The target was a bacterial helix-turn-helix domain-containing protein.

Target sequence: MMPHPKKRAPTPEEVRAARSAAGMTQTEAAETVHMSMRAWQQWEGGERTMPPGLFELFMIKTGQWPVDNDSEDDGN

Starting nanobody (VHH) sequence: EVKLVESGGGLVQPGGSLRLSCAASGFTVRRASMAWYRQTPGKQRDLVADISIIGTTKYGDSVKGRFTISRDNTKNTVYLQMNSLKPEDTAVYYCTASELILGGYFIEVDSWGQGTQVTVSS

The two are predicted to dock like this:
């Protein structure tokens, strides 16, 4: 039996924390990922699971996506 | 291989301080939510402190104002600074992590080590 990867979607708490760090309302956060405020409310409330791809998009667009280095890399 | 190693525990007098370290290998703490838990014999693990991917911190009510969680990305390590220690802080302390990966998923680093023992007694 092959082991199943233990990856998971963001929790409601993780979704709320990301929005709060961006300083956004639920409406603004939803618009950032091209969704309705209602959808965002459902993700934060746990009624529906936020798609991980939209969480990635939100983190990237709000400058929260963690990076491994903060130096310039010109590839020279 | 992914692992977490706790250290920094010891025996201290009430009112003393300790700094616990959680050294990570196989992933970067920059991309992880990190947490410290503690457990006394015969009891369930209690959340002590949590630091999110973006640096937002949470603390258990009994340690708020006395303990500080922090992250050092250059040393790939998370710390728990424990001040004003009390006998009720006596426990084995464990660290955990949830790594944010490409695609917006989280992977739990579910590797329990031996923890690090903190003993506060006069």
């Amino acid at each position: 039996m092959m082991p199943h990867p233990k990856k998971r979607a963001p929790t409601p708490e993780e979704v709320r924390a990301a929005r709060s760090a961006a300083g956004m309302t639920q409406t603004e956060a939803a618009e950032t990922v091209h969704m309705s405020m209602r959808a965002w409310q459902q993700w934060e409330g746990g009624e529906r699971t936020m798609p991980p791809g939209l969480f990635e998009l939100f983190m990237i667009k709000t400058g929260q996506w963690p990076v491994d280095n903060d130096s310039e890399d010109d590839g020279n | 291989e992914v692992k977490l190693v706790e250290s920094g525990g010891g025996l201290v007098q009430p009112g003393g301080s300790l700094r616990l370290s959680c050294a990570a290998s196989g992933f970067t703490v920059r991309r992880a939510s990190m947490a410290w838990y503690r457990q006394t014999p015969g009891k369930q693990r209690d959340l002590v402190a949590d630091i999110s991917i973006i640096g937002t911190t949470k603390y258990g009510d009994s340690v708020k104002g006395r303990f500080t969680i922090s992250r050092d990305n250059t040393k790939n390590t998370v710390y728990l600074q424990m001040n004003s220690l009390k006998p009720e802080d006596t426990a084995v302390y464990y660290c955990t992590a949830s790594e944010l990966i490409l695609g917006g998923y989280f992977i739990e680093v579910d590797s329990w080590g031996q923890g690090t023992q903190v003993t506060v007694s006069s």

No experiment stands behind these structures or binding outcomes; all are predictions.

## Variant 1: G103K+F106Y

Both replacements fell in the binder's CDR3. G103 had hydrogen-bonded through its backbone to target G53 and E56, while F106 had made a backbone hydrogen bond with target R8 and packed against R8, P10, E14 and F55. What the pair did was sharply reduce predicted binding. No reliable complex emerged, so neither could be blamed alone, and the starting design remained the parent sequence.

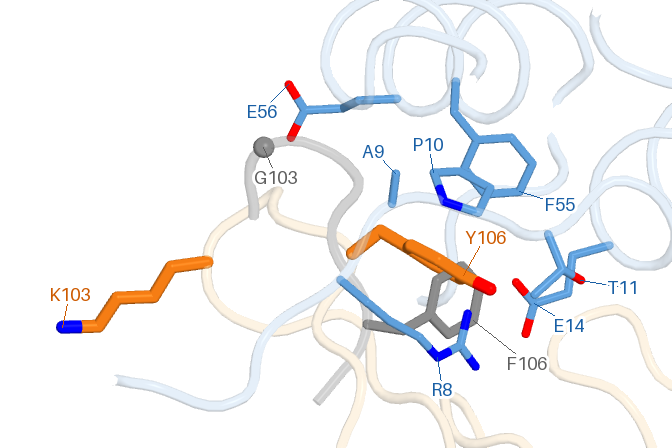
F106Y and G103K are overlaid on the parent pose, with old side chains gray, new ones orange, and target residues including R8, P10, F55 and E56 blue. Here and below, any dashes link polar atoms that lie close in one sampled model; the discussion ignores those that don't recur across predictions.

## Variant 2: S33N+Y105W

Binder S33 in CDR1 had no consistent contact, and Y105 in CDR3 lay against target K7 and P52. Given these replacements, the variant was expected to surpass the parent sequence in binding, and both were carried forward. N33 hydrogen-bonded to target E14, and W105 added target R8 to its packing partners. The longer amide or the broader ring may have helped by reaching further.

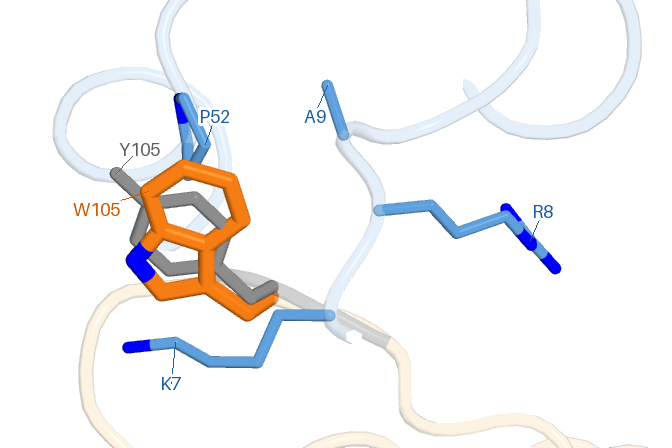
Y105W is shown with target K7, R8, A9 and P52.

## Variant 3: I101Y+F106G

In CDR3, I101 had rested against target K7, and F106 against target R8, P10, E14 and F55. Once these replacements were introduced, the modelled interaction weakened greatly, and they were dropped. The binder could not be placed reliably. Glycine probably left the ring's space empty and loosened the loop, although Y101 may have contributed.

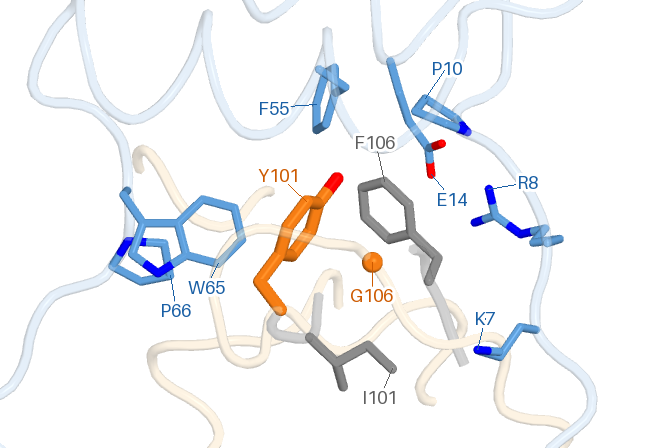
F106G and I101Y are overlaid on the parent pose near target K7, R8, P10 and F55.

## Variant 4: G103P+F106W

Binder G103 and F106 had tied the CDR3 backbone to target G53, E56 and R8. In essence, the replacements cut predicted binding severely, and neither was kept. No dependable structure resulted. Proline lacks a backbone amide hydrogen and tryptophan needs more room than phenylalanine, so either could have upset those bonds.

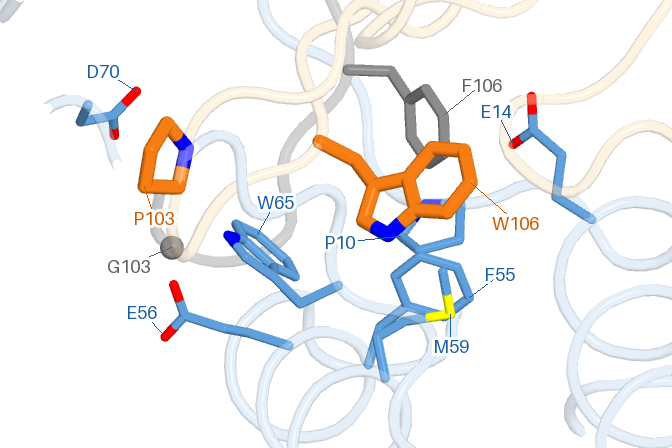
F106W and G103P are overlaid on the parent pose near target P10, E14, F55 and E56.

## Variant 5: I54R+F106Y

I54 in CDR2 had touched target A21, and the binder's F106 ring had sat against target P10 and F55. With both replaced, the variant was expected to fall far short of the parent sequence, and it was discarded. Its binding position was uncertain. A charge and a hydroxyl may each have been hard to accommodate against largely nonpolar surfaces.

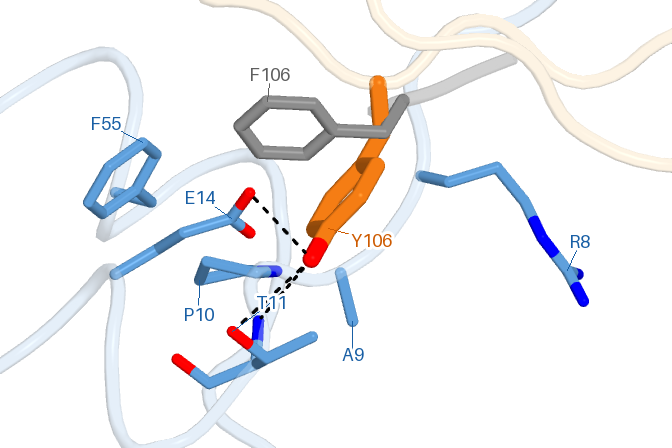
F106Y is shown with target R8, P10, E14 and F55.

## Variant 6: I54V+V109I

Binder I54 had packed against target A21, whereas V109 in CDR3 had no regular partner. Once the pair was introduced, the predicted interaction strengthened, and this variant became the parent sequence. V54 met target A17, A21 and Q64, and binder R31 gained a salt bridge to target D68, though binder D50 approached the like-charged target E13. Valine perhaps seated better against the helix, but I109, still without steady contact, could have acted indirectly.

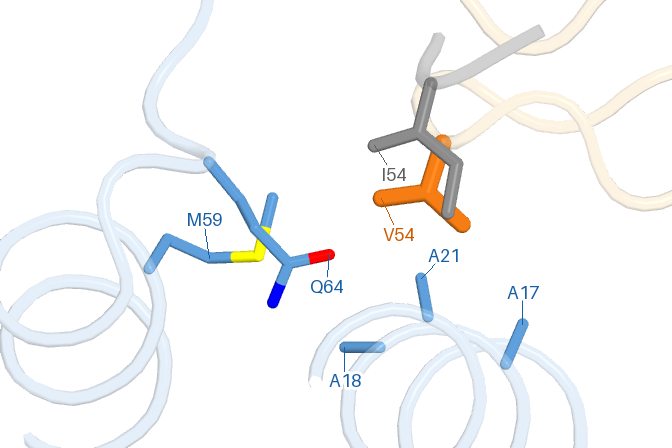
I54V is shown with target A17, A18, A21, M59 and Q64.

## Variant 7: N33H+V54I

Binder N33 had hydrogen-bonded to target E14, and V54 had contacted target A17, A21 and Q64. What these replacements did was reduce predicted binding, so they were not kept. Both new residues retained those partners, but binder R31 lost its salt bridge to target D68. The larger side chains may have nudged the binder out of its better fit.

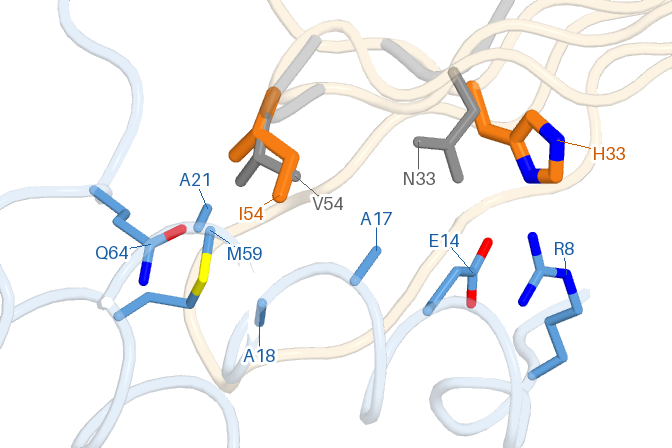
V54I and N33H are shown with target E14, A17, A21 and Q64.

## Variant 8: S98R+F106N

S98 and F106 in CDR3 had both hydrogen-bonded to target R8, with F106 also supplying aromatic packing. Given these replacements, the variant was expected to bind far more weakly than the parent sequence, which stayed in place. No trustworthy complex was obtained. Arginine might have repelled target R8, and a small polar amide was probably a poor substitute for the ring.

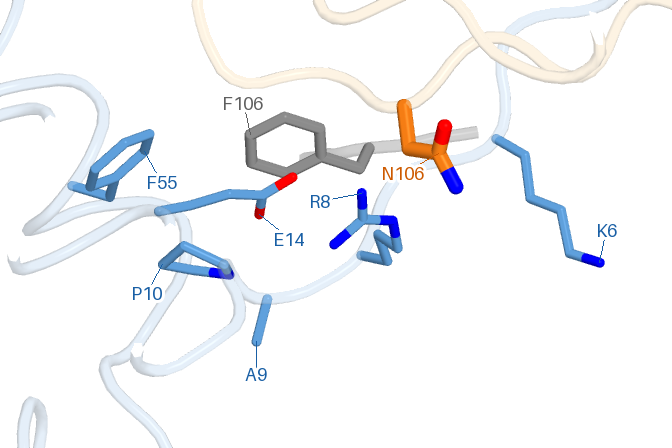
F106N is shown with target R8, P10, E14 and F55.

## Variant 9: R30T+I53T+V54Y+T56P

R30 in CDR1 had hydrogen-bonded to the backbone of target V67. In CDR2, I53 had met target M59, V54 had met target A17, A21 and Q64, and T56 had grazed A17. Once all four were replaced, the computed interaction weakened drastically, and the set was dropped. With no reliable structure, crowding by tyrosine and loop distortion by proline remained only possible explanations.

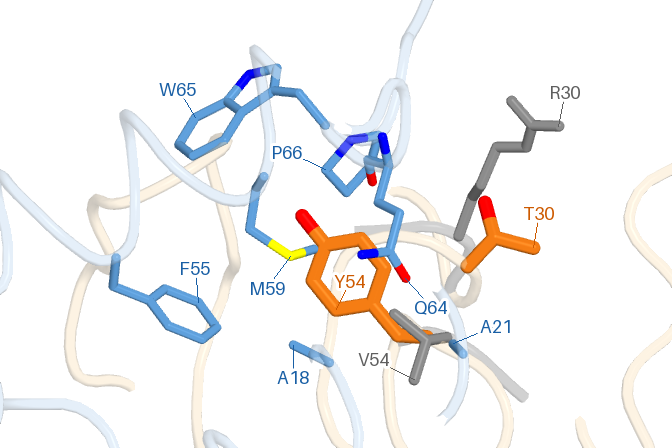
V54Y and R30T are overlaid on the parent pose near target A18, A21, M59, Q64 and P66.

## Variant 10: N33S+F106I

Binder N33 and F106 had both engaged target E14, and F106 also target R8, P10 and F55. The net effect was a large drop in predicted binding, and neither replacement was retained. S33 lost the hydrogen bond. I106 kept the backbone bond and packing with target R8 and P10, but no longer reached E14 or F55. This suggested that hydrophobicity without the ring's reach was insufficient, although the two losses could not be separated.

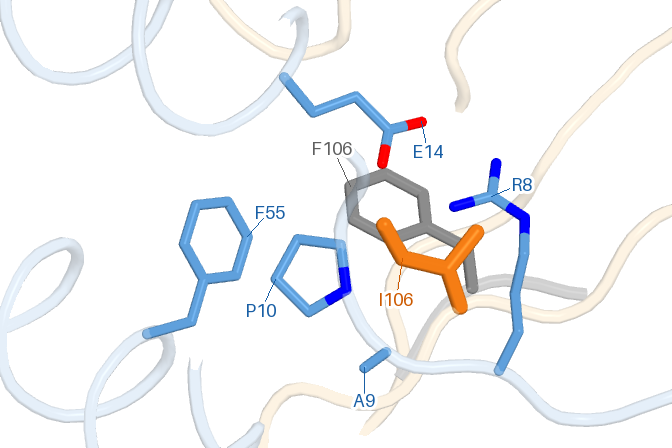
F106I is shown with target R8, A9, P10, E14 and F55.

## Variant 11: R30L+T56N+G104P+F106R

Binder R30 had bonded to target V67, and T56 had brushed target A17. In CDR3, G104 had lain just within reach of target P10, P52, F55, E56 and W65, near the patch covered by binder F106. Given all four replacements, the variant was expected to trail the parent sequence badly, and it was set aside. Its placement was unresolved. A stiffened turn or a new positive charge beside target R8 could have been responsible.

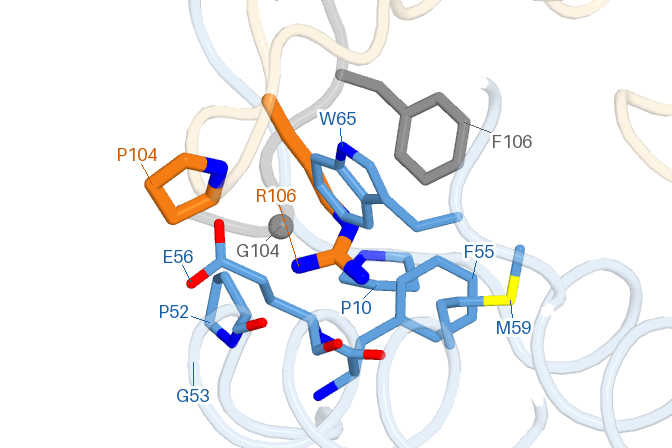
F106R and G104P are overlaid on the parent pose near target P10, P52, F55, E56 and W65.

## Variant 12: R31V+I53F

R31 in CDR1 had packed against target P66 and formed a salt bridge with D68, while binder I53 had touched target M59. With the pair introduced, the modelled interaction weakened, and the parent sequence stood. V31 kept only target P66. F53 reached target E14, F55 and M59, but binder N33 and S98 lost their hydrogen bonds. The added packing apparently did not repay the lost polar contacts.

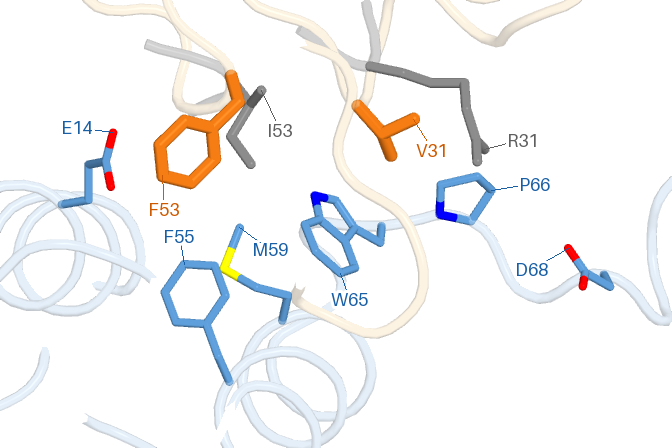
I53F and R31V are shown with target E14, F55, M59, P66 and D68.

## Variant 13: I53V+T56S+E99I+L102P

In CDR2, I53 had packed against target M59 and T56 had skimmed target A17. In CDR3, E99 had no stable contact and L102 had leaned on target W65. What these replacements did was boost predicted binding, and all four were carried forward. V53, S56 and P102 made only glancing contacts and I99 no steady one, so their contacts did not explain the gain. Proline may have steadied the loop, or removing a negative charge may have suited the acidic residues of the site.

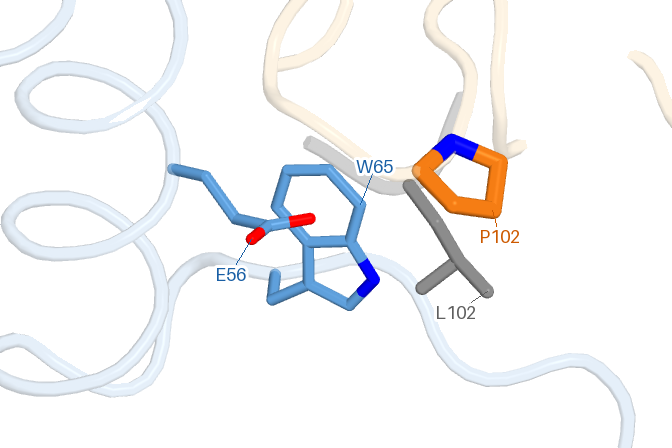
L102P is shown with target E56 and W65.

## Variant 14: G103K+G104F

Binder G103 had bonded to target G53 and E56, and G104 had lightly touched target P10, P52, F55, E56 and W65. Given these replacements, the variant was expected to fall far below the parent sequence, and it was not kept. No convincing binding position was found. The turn probably needed glycine's small size or its unusual backbone angles.

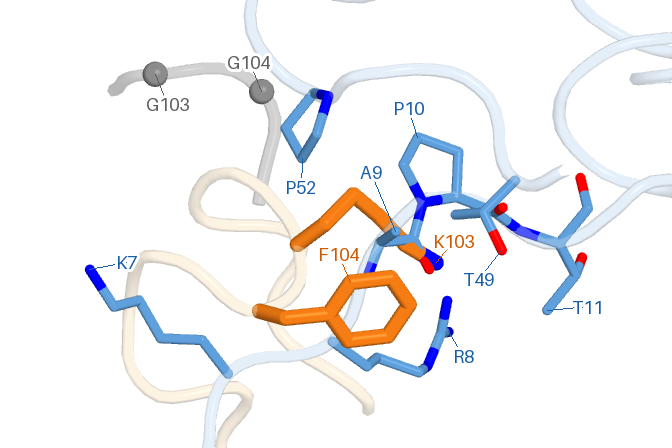
G104F and G103K are overlaid on the parent pose near target K7, R8, P10 and P52.

## Variant 15: V54L+G104Y+I107W+E108D

Binder V54 had nestled among target A17, A18, A21, M59 and Q64. In CDR3, G104 had skirted the surface around target F55, I107 had grazed target K6 and K7, and E108 had formed a salt bridge with target R8. Once these replacements were made, the predicted interaction weakened severely, and all were dropped. No complex was modelled with confidence. Three larger side chains may have crowded the interface, while aspartate shortened the acid's reach.

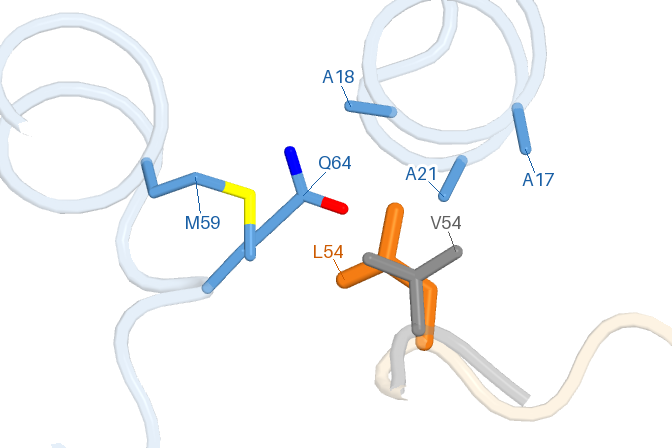
V54L is overlaid on the parent pose near target A17, A18, A21, M59 and Q64.

## Variant 16: R30L+G103R

Binder R30 had formed a salt bridge with target D70, and G103 had hydrogen-bonded to target G53 and E56. Together, the replacements greatly reduced predicted binding and were discarded. L30 had no lasting contact, R103 merely brushed target E56, and binder R31 lost its bridge to target D68. Losing polar anchors in two loops at once likely explained the size of the drop.

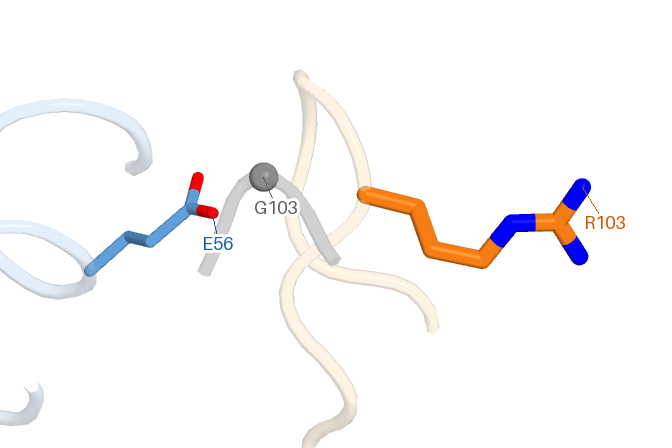
G103R is shown with target E56.

## Variant 17: T28S+V53I+S56T+W105Y

Binder T28 in CDR1 had faintly touched target D68, V53 target M59 and P66, and S56 target A17. Binder W105 had packed against target K7, R8 and P52. Given these replacements, the variant was expected to roughly equal the parent sequence, which was retained. I53 regained packing with target M59, while Y105 lost target R8 and S28 its faint contact. Unless effects cancelled, the three reversions mattered little, hinting that the earlier gains owed more to S33N and to E99I or L102P.

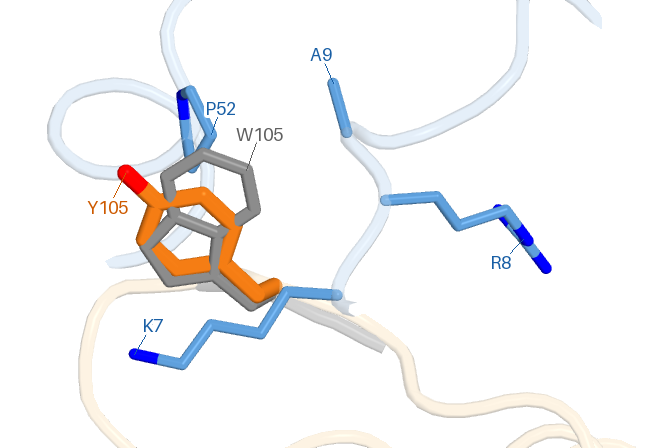
W105Y is shown with target K7, R8, A9 and P52.

## Variant 18: P102K+G104M

P102 and G104 in CDR3 had both lightly contacted target E56 and W65, and G104 also target P10, P52 and F55. Once the pair was introduced, the computed interaction weakened greatly, and neither was kept. The complex could not be modelled reliably. As with the other replacements of G104, the turn plausibly had no room for a side chain, though losing proline may also have hurt.

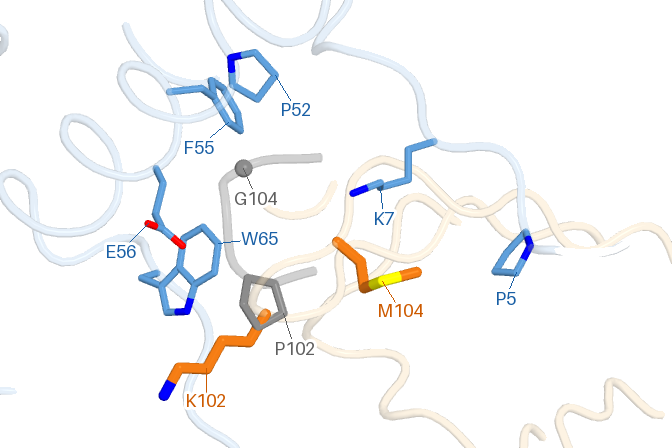
G104M and P102K are overlaid on the parent pose near target P52, F55, E56 and W65.

## The resulting design

The best design was variant 13, which carried S33N+I53V+I54V+T56S+E99I+L102P+Y105W+V109I and was predicted to bind far better than the starting nanobody.

Final sequence: EVKLVESGGGLVQPGGSLRLSCAASGFTVRRANMAWYRQTPGKQRDLVADISVVGSTKYGDSVKGRFTISRDNTKNTVYLQMNSLKPEDTAVYYCTASILIPGGWFIEIDSWGQGTQVTVSS

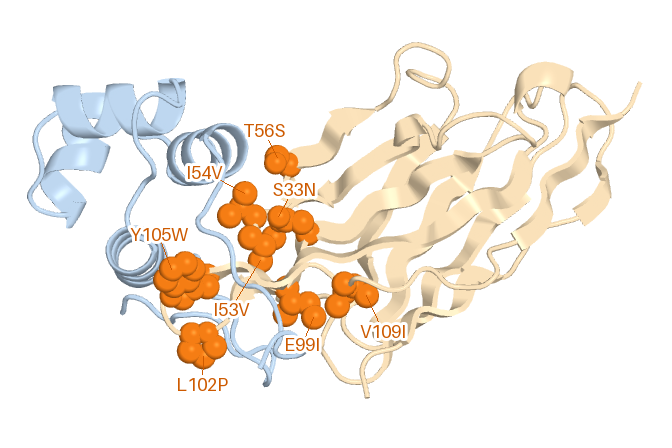
The whole complex is shown with the target pale blue, the binder pale orange, and side chains that differ from the start as orange spheres.

The predictions favored a CDR3 built around G103, G104 and F106, with two glycines lying close to target G53, F55 and E56, and a phenylalanine spanning target R8, P10, E14 and F55. Every variant that altered any of the three fared far worse, although no replacement was tried alone. Around this core, the modelled binder used aliphatic L100 against target F55, W65 and P66, I101 against target K7, and acidic E108 against target R8. Either tryptophan or tyrosine appeared to serve at binder position 105.

Outside CDR3, the predictions favored a compact valine at binder position 54 against target A17, A18 and A21, asparagine at 33 for target E14, and arginines at 30 and 31 for target D70 and D68. Binder K58 added a salt bridge to target E13 but was never varied. The results argued against extra bulk at binder positions 53 and 54, removing the CDR1 arginines, and above all replacing G103, G104 or F106.